Interviewer: What is the target?

Designer: Guanylate kinase from an Acidobacteriota bacterium, possibly just one domain of it. The binder is a nanobody.

Interviewer: Here is the target: MSIVYIISAPSGSGKSTLVNELRKLVPQLEFSISYTTRPVRGSEQNGREYFFVPRAEFDDMVRKGQFLEYAEVFGNCYGTAQQILDKAQNEGNDLLLDIDVQGAEQIKKKLPEAVSIFVLPPDREKL

And the starting nanobody: EVQLVESGGGLVQAGGSLRLSCVASGISVSTSPLAWYRQPPGNERDWVATIYLGMITTADSVKGRFTVSRDNAKNTLYLQMNSLEPEDTATYYCWDRRNNIWGQGTLVTVSS

Folding the sequences together gives this model.
Amino acid sequence: MSIVYIISAPSGSGKSTLVNELRKLVPQLEFSISYTTRPVRGSEQNGREYFFVPRAEFDDMVRKGQFLEYAEVFGNCYGTAQQILDKAQNEGNDLLLDIDVQGAEQIKKKLPEAVSIFVLPPDREKL
Amino acid sequence: EVQLVESGGGLVQAGGSLRLSCVASGISVSTSPLAWYRQPPGNERDWVATIYLGMITTADSVKGRFTVSRDNAKNTLYLQMNSLEPEDTATYYCWDRRNNIWGQGTLVTVSS
Repeated sequence: MSIVYIISAPSGSGKSTLVNELRKLVPQLEFSISYTTRPVRGSEQNGREYFFVPRAEFDDMVRKGQFLEYAEVFGNCYGTAQQILDKAQNEGNDLLLDIDVQGAEQIKKKLPEAVSIFVLPPDREKL
Repeated sequence: EVQLVESGGGLVQAGGSLRLSCVASGISVSTSPLAWYRQPPGNERDWVATIYLGMITTADSVKGRFTVSRDNAKNTLYLQMNSLEPEDTATYYCWDRRNNIWGQGTLVTVSS
């Protein structure tokens, strides 16, 4: 049975380092890439940080029930495809979801056994 | 190295059908996020359809007329186009979303 890990972390919280360490500790960890309708920023690449898709494509995925979770945040949509979970389960891999708190709540309702990893930013005054 | 080669375009009368092919190398069509786009003359590329891990999405303008499929043994993506209209005239491209690789395109002309 695949274990689902949910990471919810603010920008700049050391999330990338945590993810890299988690990949070392979990040998069969599949990394989920979320879908978004926001434009690519800076050096981002499609299929790396997100799948960047037109709104019409995202909406058709919603209509066809293809998302495990989705949310609209500041006029842009974000979602995790159900098929990524199905693929991980079929291959015997654990799954990492890097999603916001709205998406995390949806996943927890559907998969209460999912492991939540909430990352707090370091106290800047101690630095 | 990822390469995508489209074929099957041509001239067809309105109401007719064509099947486009996109032969892939350097990736697997069964596990790659692949899409069909089209570029009408003098216009930008428009999304047509996407297939990834068995998920298929299709633009409203072609829903019910165009069907995406694949043949994993031939590593080929297909676009079956039925009930073609002159507005479907465009160069059709296959795109690997993950690697940002486009094919060279295949021209479809639909005459009235």

Where is the site?

Designer: It spans the target's helical residues A56, E57, D60, M61, R63, K64, Q83 and K87, strand residue A81, and loop residues Y35, N46, G47, F51, F52, V53, P54 and Q66. Numbering runs sequentially along each chain, without an antibody scheme. All structures and binding effects here are computed, not measured.

Interviewer: Each trial is compared with the running best, initially the starting nanobody. What does the mutation I56->G do?

Designer: The binder's I56, in CDR2, hydrogen-bonds through its backbone to target K64 and Q66. Glycine brings a large predicted loss, and no reliable binding pose emerges. It has the same backbone groups, but may be too flexible to hold them in position.

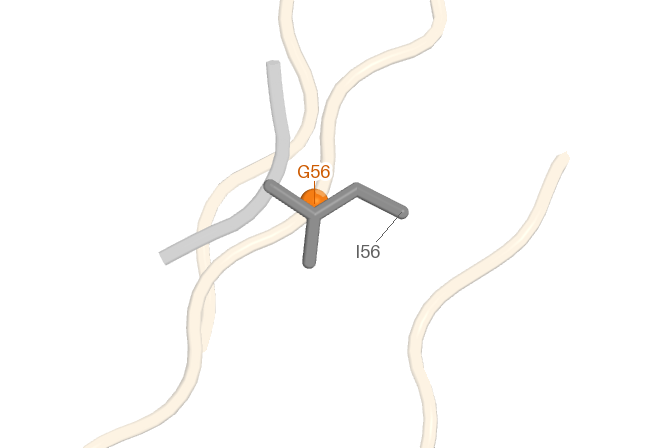
I56->G overlaid on the earlier pose, with no target residue near enough to draw; close-ups show old side chains in gray, new ones in orange and target residues in blue. Each close-up shows one of several predicted models, with close polar atoms joined by dashes; the text follows the consensus of the predictions, so the two can differ.

Interviewer: And next door, M55->G?

Designer: The binder's M55 rests against target Q66, A81 and Q83. This variant ranks far worse and cannot be placed with confidence. Removing the side chain probably leaves that patch uncovered.

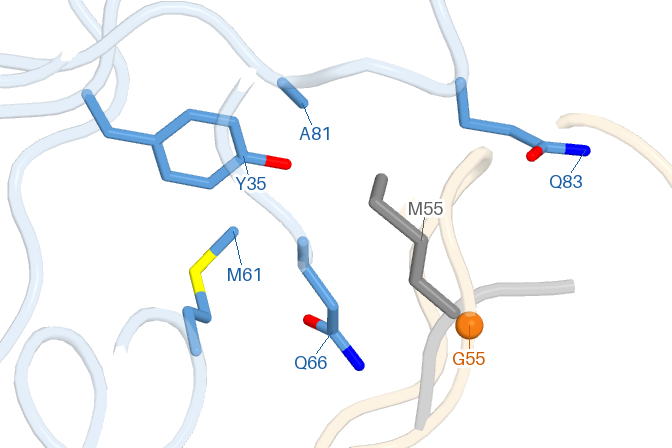
M55->G overlaid on the earlier pose, with target Y35, M61, Q66, A81 and Q83.

Interviewer: What about L34->I in CDR1?

Designer: The binder's L34 has no consistent contact with the target. Predicted affinity increases, and this becomes the running best. Isoleucine stays off the target too, but binder W47 gains contact with target P54, while binder R98 loses its packing against target F51. The effect may be indirect, through a small adjustment of the nanobody's fold.

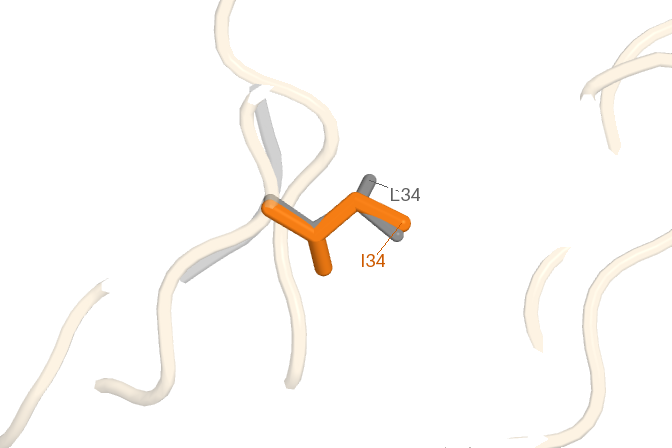
L34->I, with no target residue near enough to draw.

Interviewer: With I34 carried forward, how does T50->H fare?

Designer: The binder's T50, in CDR2, hydrogen-bonds to target E57. The modelled interface deteriorates sharply, leaving no dependable pose. Histidine can form hydrogen bonds, but its ring is probably too bulky to stand in for a short hydroxyl-bearing side chain.

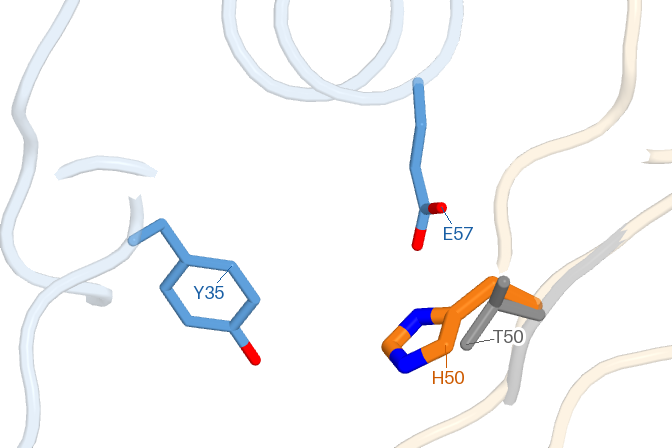
T50->H overlaid on the earlier pose, with target Y35 and E57.

Interviewer: What happens with M55->L/W95->I?

Designer: Binder M55 covers target Q66, A81 and Q83, and W95, in CDR3, only grazes target N46. The pair is predicted to bind much more weakly, with its placement uncertain. Branched leucine may fit less well than flexible methionine, or losing tryptophan may disturb CDR3. This trial cannot separate the two.

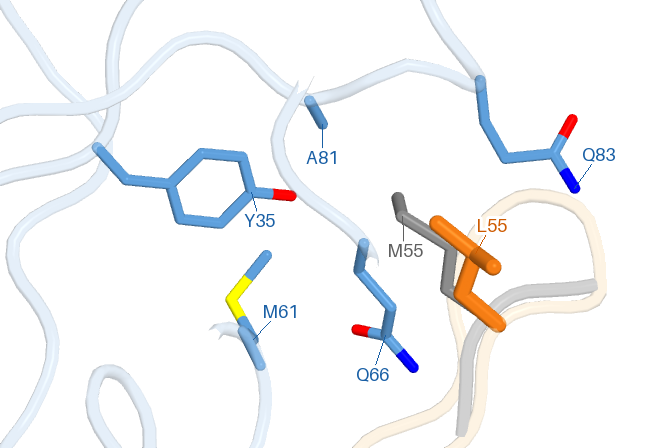
M55->L overlaid on the earlier pose, with target Y35, M61, Q66, A81 and Q83.

Interviewer: And L53->V/T58->Y, both in CDR2?

Designer: Binder L53 lies against target Q83 and K87, with a backbone hydrogen bond to Q83. Binder T58 makes a backbone hydrogen bond to target D60. The result is a large predicted loss, without a trustworthy pose. Valine may reach too little of the helix, or tyrosine may crowd its surroundings; neither is tested alone.

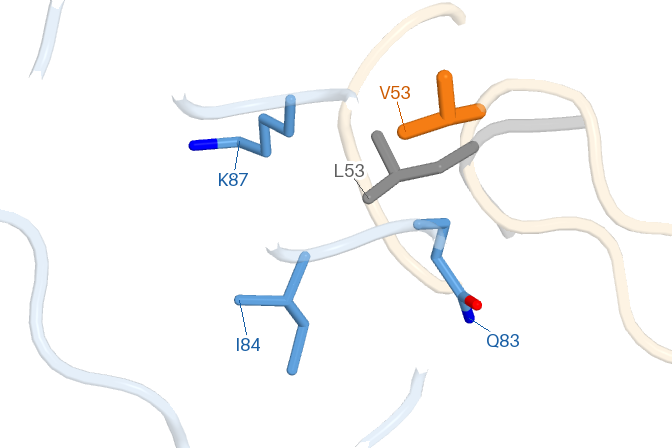
L53->V, with target Q83, I84 and K87.

Interviewer: How about T57->A?

Designer: The binder's T57, also in CDR2, sits against target D60 and M61. Alanine ranks better and joins the running best. It only brushes target E57, D60, M61 and K64, so added contact does not explain the result. Perhaps a smaller side chain lets the neighbouring backbone settle more comfortably against the helix.

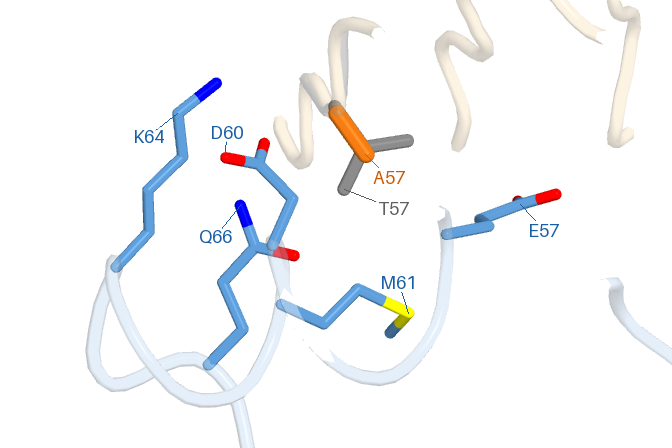
T57->A, with target E57, D60, M61, K64 and Q66.

Interviewer: Now on the I34 and A57 design, what does R98->N do?

Designer: The binder's R98, in CDR3, makes only glancing contact with target N46 and F51. Predicted affinity decreases steeply, and the pose becomes unreliable. Such light contacts do not explain that, though arginine's charge or its role in the loop's shape could matter.

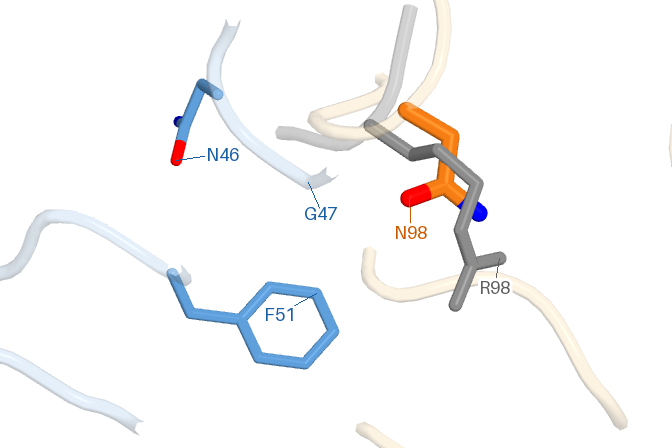
R98->N, with target N46, G47 and F51.

Interviewer: What about Y52->P?

Designer: The binder's Y52, in CDR2, leans on target F51. Proline causes a large predicted loss, and no convincing complex forms in the model. It removes an aromatic partner for F51 and restricts the backbone, either of which could be responsible.

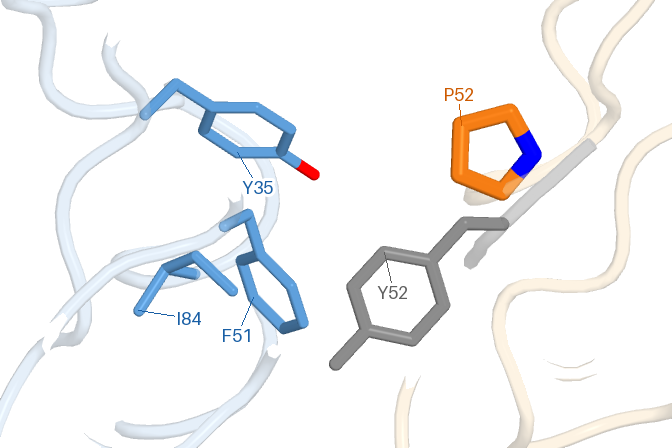
Y52->P overlaid on the earlier pose, with target Y35, F51 and I84.

Interviewer: And Y52->H/R97->K?

Designer: Binder Y52 meets target F51. Binder R97, in CDR3, touches target N46 and F51 and forms a salt bridge with E57. Together the mutations rank far worse, with no well-defined pose. A ring and a positive charge both survive, so size and geometry may matter, but I cannot say which mutation is responsible.

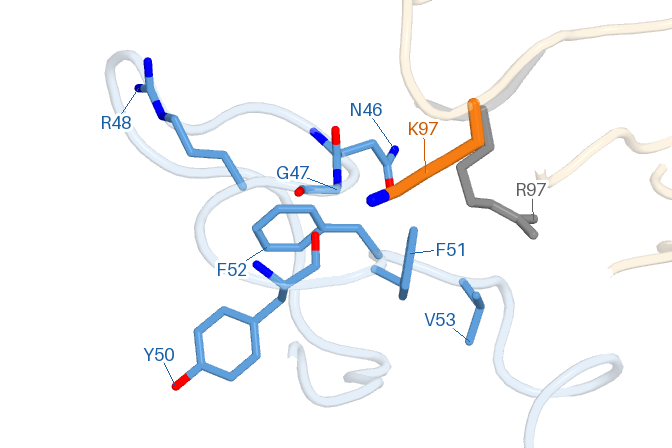
R97->K overlaid on the earlier pose, with target N46, G47, R48, Y50, F51, F52 and V53.

Interviewer: How does T50->E turn out?

Designer: Binder T50 both touches and hydrogen-bonds to target E57. With glutamate, the nanobody is predicted to bind far more weakly and has no secure placement. Two carboxylates would likely repel each other here. Taken with histidine, this suggests the position needs a small, neutral hydrogen-bond donor.

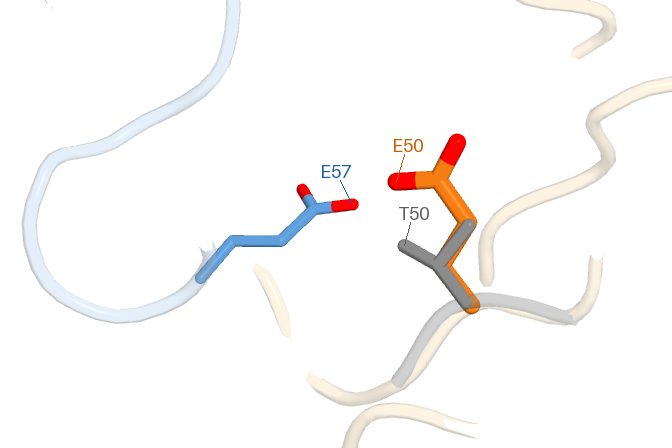
T50->E overlaid on the earlier pose, with target E57.

Interviewer: What does M55->S give?

Designer: Binder M55 still spans target Q66, A81 and Q83. The modelled interface deteriorates badly, and the pose is again uncertain. Serine, like glycine, is probably too short to fill that space, and it offers little nonpolar surface.

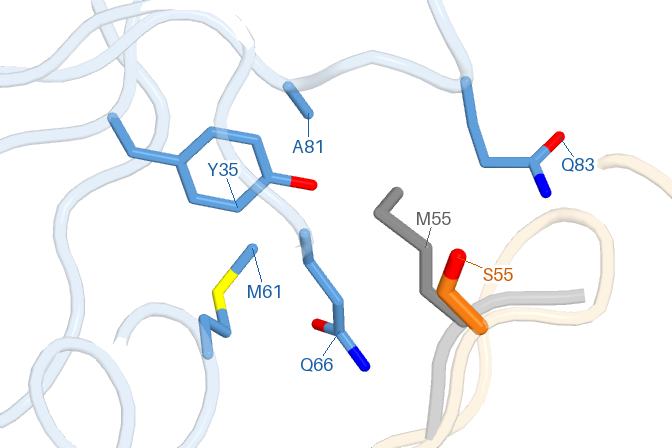
M55->S overlaid on the earlier pose, with target Y35, M61, Q66, A81 and Q83.

Interviewer: And L53->Y/G54->D?

Designer: Binder L53 contacts target Q83 and K87, while its CDR2 neighbour G54 has no lasting target contact. This pair brings a predicted gain, and both mutations enter the running best. Y53 meets the same two residues, D54 stays clear of the target, and binder P33 loses contact with target F51. Tyrosine may give the long glutamine and lysine side chains a broader surface, and aspartate may influence the turn, but neither can be credited alone.

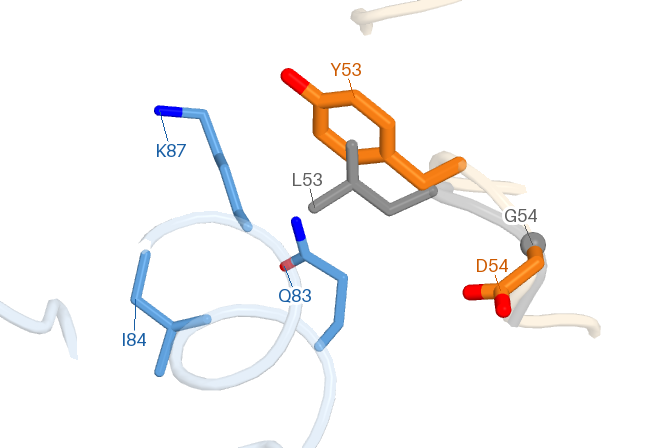
L53->Y/G54->D, with target Q83, I84 and K87.

Interviewer: From that design, what happens with R97->S?

Designer: Binder R97 touches target N46 and forms the salt bridge with E57. Serine ranks much worse. The nanobody takes a different pose, in which S97 lies against target K64 and hydrogen-bonds to its backbone. Losing the salt bridge probably removes an anchor for the original orientation.

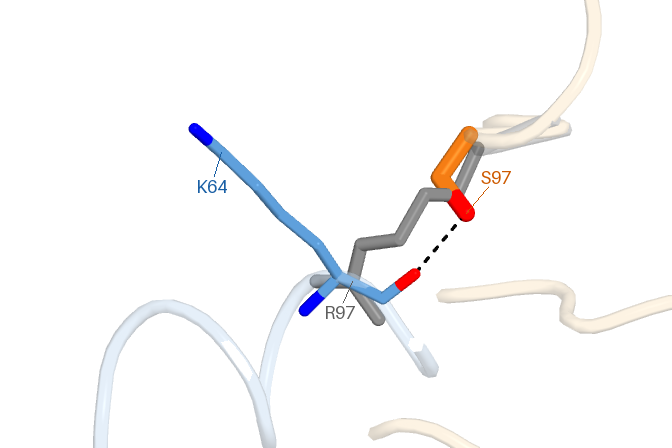
R97->S, with the old binder overlaid on the new pose and target K64 drawn.

Interviewer: And R97->V?

Designer: The same binder contacts with target N46 and E57 are at stake. Predicted affinity decreases greatly, and no credible pose remains. Valine is short and uncharged, so like serine it presumably cannot replace arginine's long reach to the glutamate.

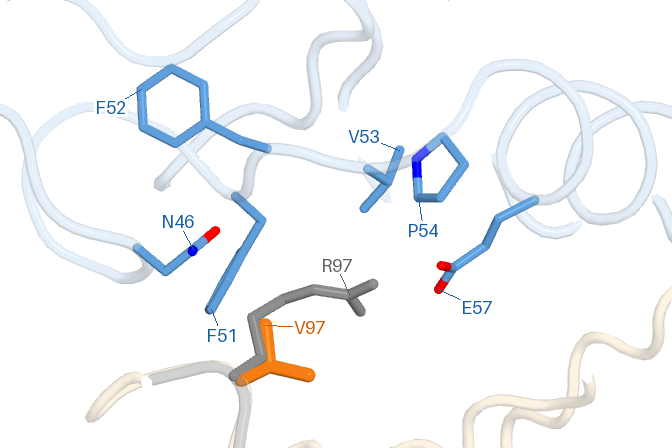
R97->V overlaid on the earlier pose, with target N46, F51, F52, V53, P54 and E57.

Interviewer: What about I56->Q?

Designer: Binder I56 makes its backbone hydrogen bonds to target K64 and Q66. Glutamine gives a predicted loss, though a milder one than glycine did. Both bonds persist, binder P33 regains target F51, and binder A57 settles against target D60, so the contacts do not explain the decline. Isoleucine's branching may favor an extended backbone better than either replacement does.

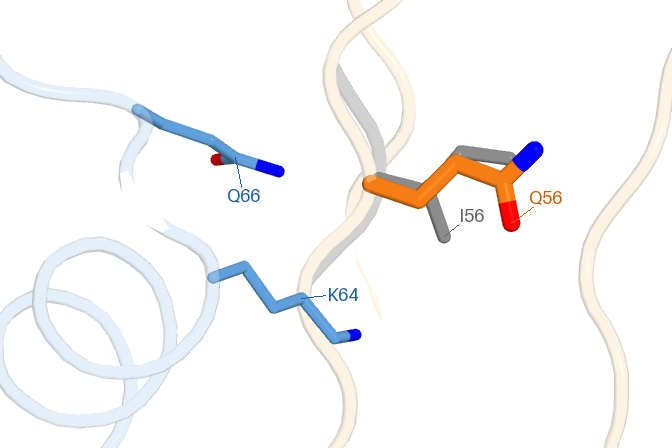
I56->Q, with target K64 and Q66.

Interviewer: How does I56->Y/R97->Y fare?

Designer: Binder I56 bonds through its backbone to target K64 and Q66, and binder R97 contacts target N46 and E57. The variant is predicted to bind much more weakly, with no reliable pose. Losing the salt bridge is a plausible cause, but other replacements at either position also rank worse on their own, so both may contribute.

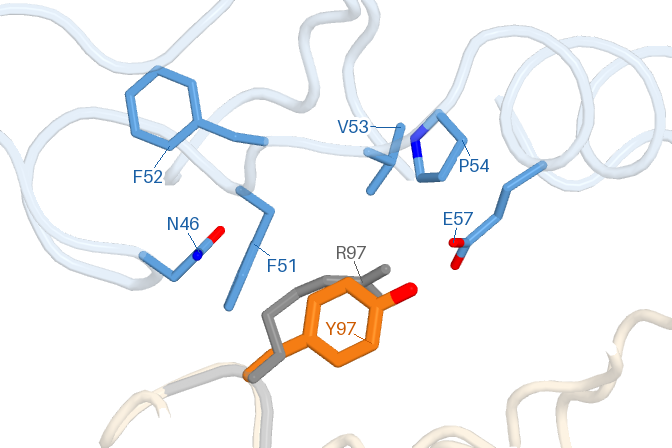
R97->Y overlaid on the earlier pose, with target N46, F51, F52, V53, P54 and E57.

Interviewer: Which design is best overall?

Designer: The one carrying L34->I/L53->Y/G54->D/T57->A. It ranks far better than the start, and its interface is predicted with confidence.

Its sequence is: EVQLVESGGGLVQAGGSLRLSCVASGISVSTSPIAWYRQPPGNERDWVATIYYDMIATADSVKGRFTVSRDNAKNTLYLQMNSLEPEDTATYYCWDRRNNIWGQGTLVTVSS

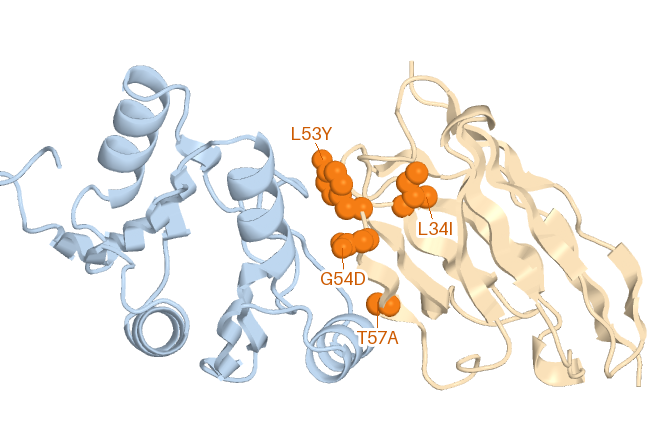
The whole final complex, with the target pale blue, the binder pale orange and side chains that differ from the start as orange spheres.

Interviewer: What does this target want from a binder?

Designer: The predictions favor surrounding target E57 with the binder's R97 for a salt bridge, and T50 and framework W47 for hydrogen bonds. W47 also covers target P54 and A56. Along CDR2, they favor aromatic Y52 against target F51, and a long, flexible, nonpolar M55 across target Q66, A81 and Q83. Binder I56 and T58 supply backbone hydrogen bonds, the first to target K64 and Q66 and the second to target D60.

In the framework, binder D60 pairs with target R63 and binder K63 with target D60. Each also lies near a like charge, and neither is varied in these trials.

The predicted gains come from around those anchors: isoleucine at binder position 34, a small alanine at 57, and tyrosine at 53, against target Q83 and K87, together with aspartate at 54. The predictions argue against bulk or negative charge at binder position 50, proline at 52, tiny side chains at 55, and replacing I56 or R97. They also favor keeping binder R98, even though it makes so little contact.